Researcher: The target is an ArsR family DNA-binding transcriptional regulator from an unclassified Curtobacterium: MTDETRILDVAALKALAHPLRARLLDLLSQNGPSTATSLGAKLGESSGSTSYHLRQLERHGFVHELPDRGNARERWWERTAGRISIGSPDEGPASPAQQTATQLASLAVMDAENDLVREWTTRDPDTVPADWRGVSGSSTYVALTPDEYGAMWREFEAVIERYRAIRGQAADLPEGVRRVFAQVRSVPIIDEEPTP

The starting minibinder is: MSVEKEKSVPEPYARVLFNLTGGKPKDGEVEYDEFNEKEKEVGRAFAEIFFGYDEFESLKFVYSKEEKRLYMTLRVEE

In silico complex, binder last:
């Protein structure tokens, strides 16, 4: 089936690393097709600035226009389908430019995702459909070897992929179906200073 | 002829610069021309990402501990 993940090259990483561009991509993922004006209003940005960033995302295949939908005064934008992986090249050590782009893209994506979670956390429960109430996350600390850590990651990825594959990134959702943001975070705890 | 542009980012983005350039800016500011070759790759990536330019006349980084923000000033010729 269609479960390909796009591994971003350096140029695409740089396009995603700008915080406004990560926010724009995330808003399109949440809301579906949108205009530069409506996206700019949500971000506190002018439509001109928003259009510029959308075109940068378009150059790198993250978004595309829907030319048959608006009118001469409005352009509608849509996120291009597919999963994205922010990762190292398959070969050799990362260049400083790639390391910079990877780290900045990871931060920008994380900030956009955190905003979504904060919005959920602060939402008035009375505005949540009854069937969707009551779910909350949990976290814990575990002690693992590197092999055990890798195995845990593979299990997390497999679970998320199983549910993602049910409908993929369908643009129109049936009644009773909602987009769900699903994420797993896990990082090892690193001591700040080894003894000199 | 030359245009100066300024942007800023919060502390986590500044940490990327700091960690990849050996602790720069160490005393609050640093110019791109003070970077070694690897550090210049980092600086060019910041310029391209935040300003859209991978070539420029000058680029300066200023970190404000009080505000916890990194300020970037880029000068380009039009």

Modeller: Every structure and binding outcome here comes from computation, not measurement.

Researcher: What does P12E, in the binder's first helix, do?

Modeller: It is predicted to be neutral, so the starting design remains the baseline. P12 rests against target L107, whereas glutamate only grazes it, and binder V16 loses contact with target T100. Neither contact appears essential.

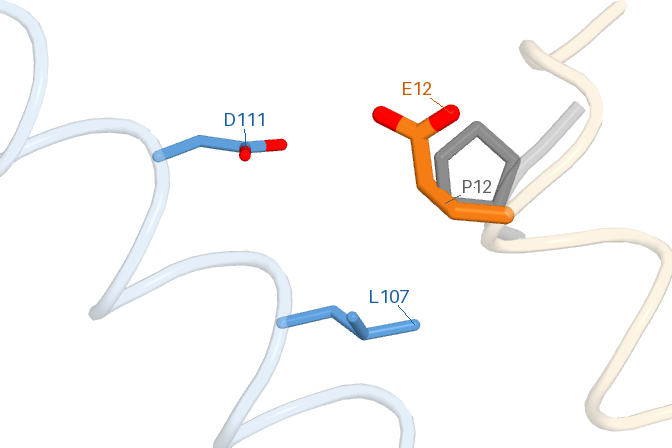
P12E with target L107 and D111, showing the old side chain in gray, the new one in orange and target residues in blue. Each close-up shows one of several predicted models, with close polar atoms joined by dashes; a bond that most other predictions lack is treated as absent in the text.

Researcher: And L20N, further along that helix?

Modeller: That mutant ranks far worse and is dropped. L20 lies against target Q99 and T100, and with asparagine the binder has no reliable placement. Losing leucine's nonpolar surface may be costly in this particular background.

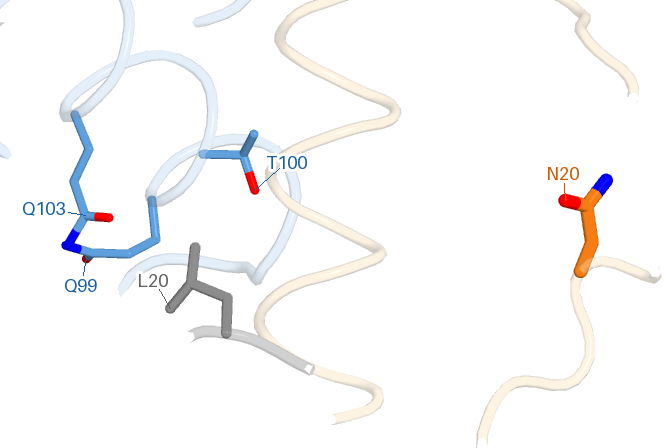
L20N laid onto the baseline's pose, with target Q99, T100 and Q103.

Researcher: How does V42T/F46I/F51L fare in the second helix?

Modeller: It is a large predicted loss, so the baseline stands. V42 normally touches target P96, F46 meets target T100 and L104, and F51 has no consistent partner on the target. The mutant's pose is uncertain. Reshaping this hydrophobic group may disturb the interface or the fold, but no single substitution can be blamed.

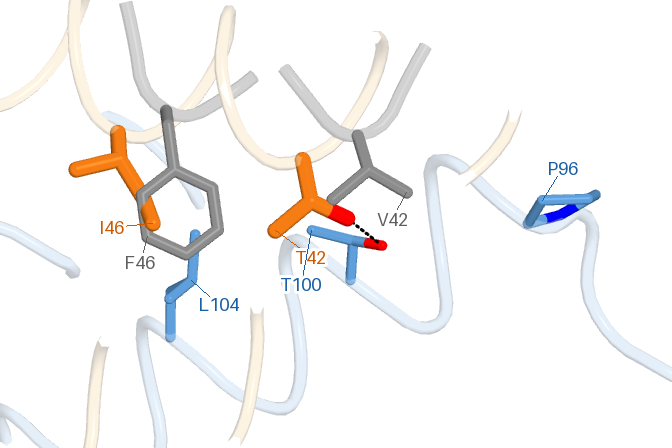
V42T and F46I with target P96, T100 and L104.

Researcher: What about R15K in the first helix?

Modeller: It ranks about the same and is not adopted. Neither side chain engages the target steadily, and the positive charge is conserved, which probably explains the tolerance.

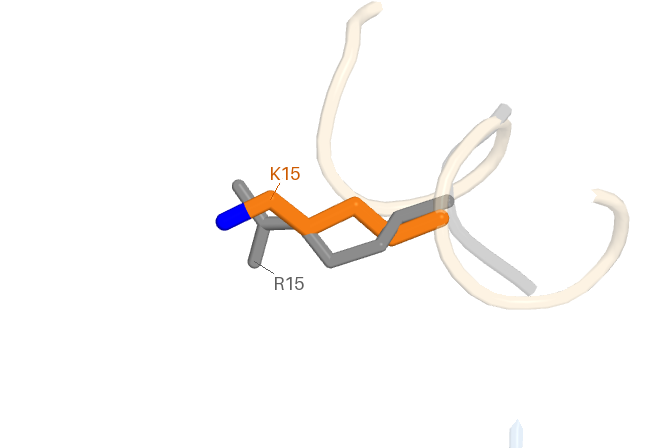
R15K, with no target residue near enough to draw.

Researcher: And Y13V, in the same helix?

Modeller: This is also predicted to be neutral, leaving the baseline unchanged. Y13 sits against target P19, L104 and L107 and hydrogen-bonds to target D111. Valine merely brushes the two leucines, and binder V16 loses target T100. The contacts don't explain why giving up so much costs so little.

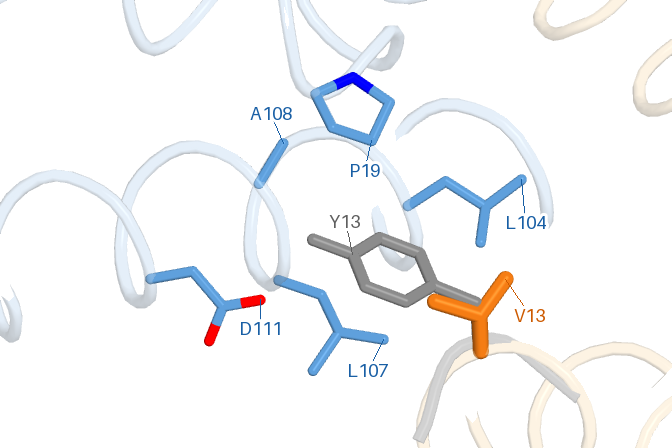
Y13V with target P19, L104, L107, A108 and D111.

Researcher: What happens with Y13P/F50Y/F51P, spanning both helices?

Modeller: It underperforms badly in silico and is discarded. The substitutions remove the Y13 ring and add a hydroxyl to F50, which normally meets target P19 and L104. No dependable pose emerges. Proline lacks the backbone hydrogen that helices use for bonding, so distortion at binder positions 13 and 51 is plausible, though the effects cannot be separated.

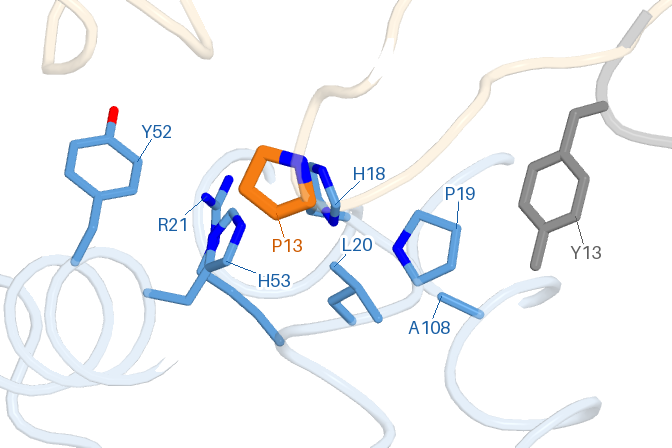
Y13P laid onto the baseline's pose, with target H18, P19, L20, R21, Y52, H53 and A108.

Researcher: How about V16L/L20E/E48D?

Modeller: The combination is expected to hurt and is not kept. In the baseline, V16 nestles among target T100, Q103 and L104, binder L20 covers target Q99 and T100, and E48 in the second helix forms a salt bridge with target K14. The mutant cannot be placed with confidence. Extra bulk at 16, a charge at 20 or a shorter reach at 48 could each contribute.

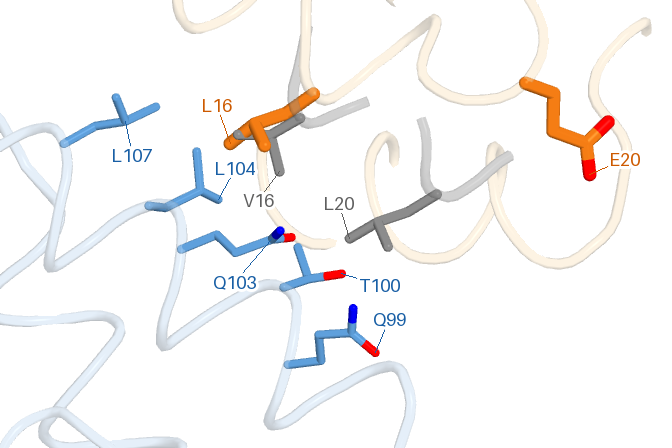
V16L and L20E with target Q99, T100, Q103, L104 and L107.

Researcher: What does P12F/V42Y/A45W give?

Modeller: A large predicted loss, so the baseline holds. The compact P12, V42 and A45 touch target L107, P96 and T100, respectively. Three aromatic replacements may crowd the helices away from the target, although there is no trustworthy pose to confirm that.

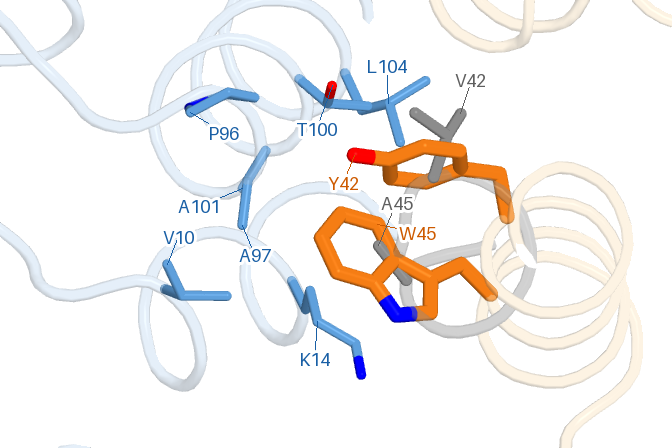
A45W and V42Y with target V10, K14, P96, A97, T100, A101 and L104.

Researcher: And V42L alone?

Modeller: It ranks far worse and is set aside. Valine fits against target P96, while the leucine mutant has no settled binding arrangement. Both residues are hydrophobic, so this position seems sensitive to size or branching.

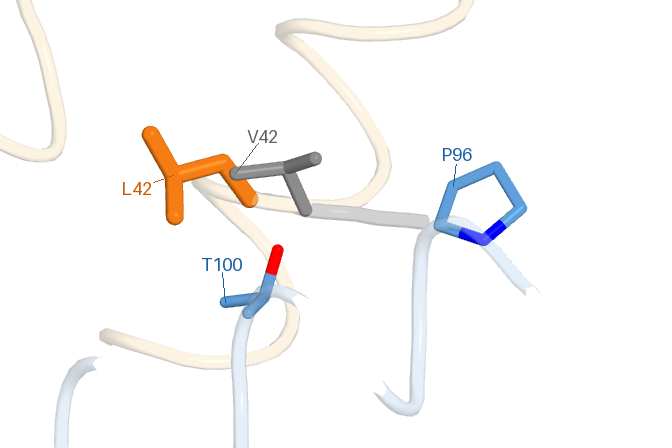
V42L with target P96 and T100.

Researcher: What about E48L, further along the second helix?

Modeller: It is predicted to be deleterious, and glutamate stays. Leucine still lies against target K14 but cannot form the salt bridge. That suggests the charge pairing adds something that nonpolar contact does not replace.

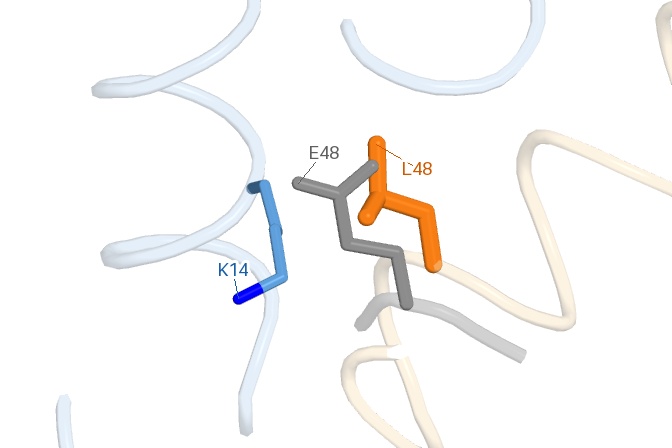
E48L with target K14.

Researcher: How does A45D, one turn earlier, compare?

Modeller: It underperforms the baseline in silico and is dropped. Alanine's contact with target T100 gives way to packing and a salt bridge with target K14. Meanwhile, binder Y13 loses target P19 and its hydrogen bond to target D111, and binder V16 loses target T100. The new charge pair may come at the price of a poorer fit across the interface.

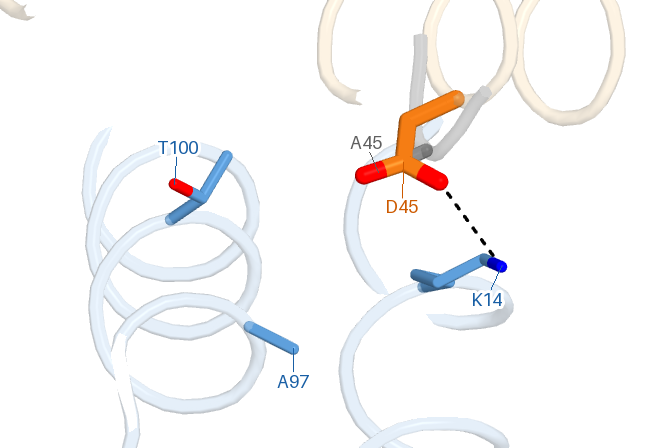
A45D with target K14, A97 and T100.

Researcher: And L20Q/K38A/E48I?

Modeller: That mutant ranks worse, so nothing carries forward. It alters binder L20 beside target Q99 and T100, trims K38 where the second helix meets target P96, and removes the charge that pairs with target K14. Losing the salt bridge would fit the E48L result, but with three substitutions and an unreliable pose, the cause stays open.

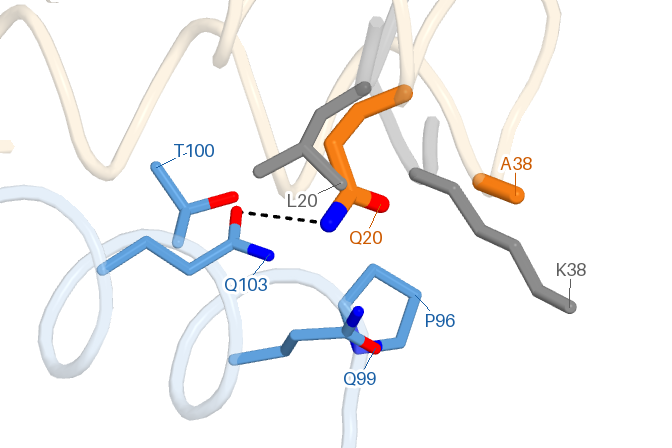
L20Q and K38A with target P96, Q99, T100 and Q103.

Researcher: What does K7F do in the binder's first strand?

Modeller: It brings a predicted gain and becomes the new baseline. Lysine makes no lasting contact with the target, whereas phenylalanine settles against target H18, a loop residue also touched by binder I49. The aromatic ring probably helps by offering the histidine a broad surface and extending the interface onto the strand.

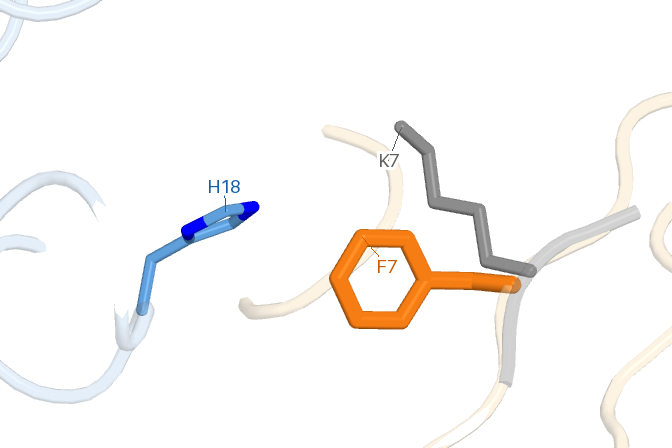
K7F with target H18.

Researcher: With F7 in place, how does L20M/E41T/F50A fare?

Modeller: It is expected to hurt greatly and is not adopted. M20 touches target P96 and Q99 instead of Q99 and T100. In the second helix, T41 keeps glutamate's contact with target P96 and adds A97. A50 gives up the ring's contacts with target P19 and L104 and only skims H18. Elsewhere, binder Y13 gains a hydrogen bond to the backbone of target A108, and binder I49 reaches target L104. Losing the F50 ring may outweigh these additions, but no mutant isolates it.

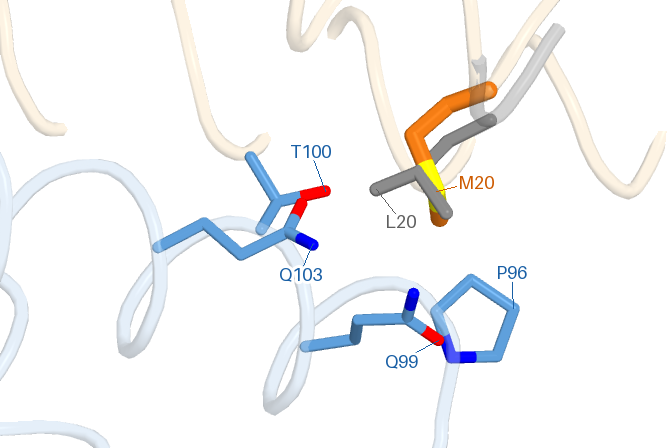
L20M with target P96, Q99, T100 and Q103.

Researcher: What about E48I on this baseline?

Modeller: It is a predicted loss, so E48 stays again. Isoleucine keeps touching target K14 without the salt bridge, and a new contact between binder I49 and target L104 does not compensate. Together with E48L, this points to a preference for glutamate's negative charge.

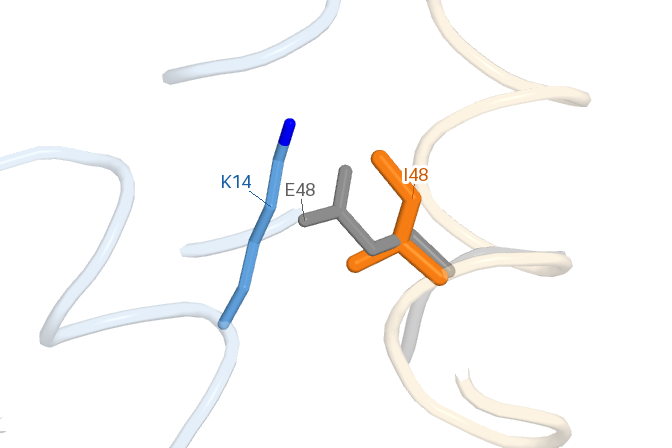
E48I with target K14.

Researcher: And R15K/L20N/S64D, in the first helix and third strand?

Modeller: The trio is predicted to be beneficial and joins K7F in the baseline. N20 replaces leucine's packing against target Q99 and T100 with hydrogen bonds to target Q99 and Q103, whose amides are natural partners for asparagine. Binder positions 15 and 64 have no stable target contact before or after. The new bonds may help, yet L20N alone ranks far worse in the starting design, where R15K is neutral. Asparagine's effect therefore seems to depend on F7, K15, D64 or some combination, and the contacts don't reveal which.

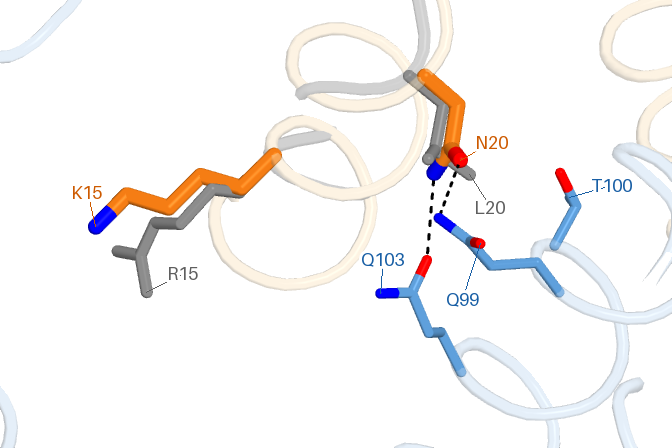
L20N and R15K with target Q99, T100 and Q103.

Researcher: Which design is best overall?

Modeller: K7F/R15K/L20N/S64D, which ranks far better than the start and has a confidently predicted interface. Its sequence is: MSVEKEFSVPEPYAKVLFNNTGGKPKDGEVEYDEFNEKEKEVGRAFAEIFFGYDEFESLKFVYDKEEKRLYMTLRVEE

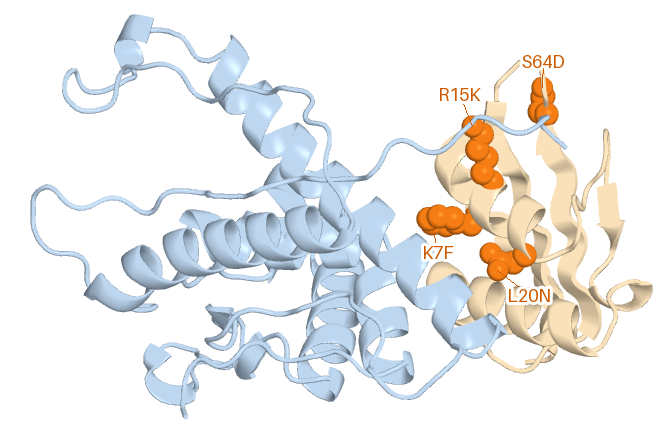
The final complex, with the target in pale blue, the binder in pale orange and side chains that differ from the start as orange spheres.

Researcher: What does this target want from a binder?

Modeller: The predictions favor a largely hydrophobic face against the target helix carrying T100, L104 and L107. In the best design, binder V16, V42, A45 and F46 gather around target T100, while binder Y13 and F50 span target P19 and L104. Binder I49 touches target K14, A17, H18 and A101, and binder K38 and E41 meet target P96. Several of these positions are never varied alone, so their individual importance is uncertain.

The clearest predicted preferences on the binder are phenylalanine at 7 against target H18, glutamate at 48 opposite target K14, and compact valine and alanine at 42 and 45. Asparagine at 20, bonding to target Q99 and Q103, is favored only in the design that also carries F7, K15 and D64. P12E, Y13V and R15K are each tolerated.

The predictions disfavor leucine at 42, aspartate at 45 and hydrophobic replacements at 48. With less certainty, because the evidence comes from combined substitutions, they also argue against new helical prolines, bulky aromatics at 42 and 45, and removing the rings of F46 or F50.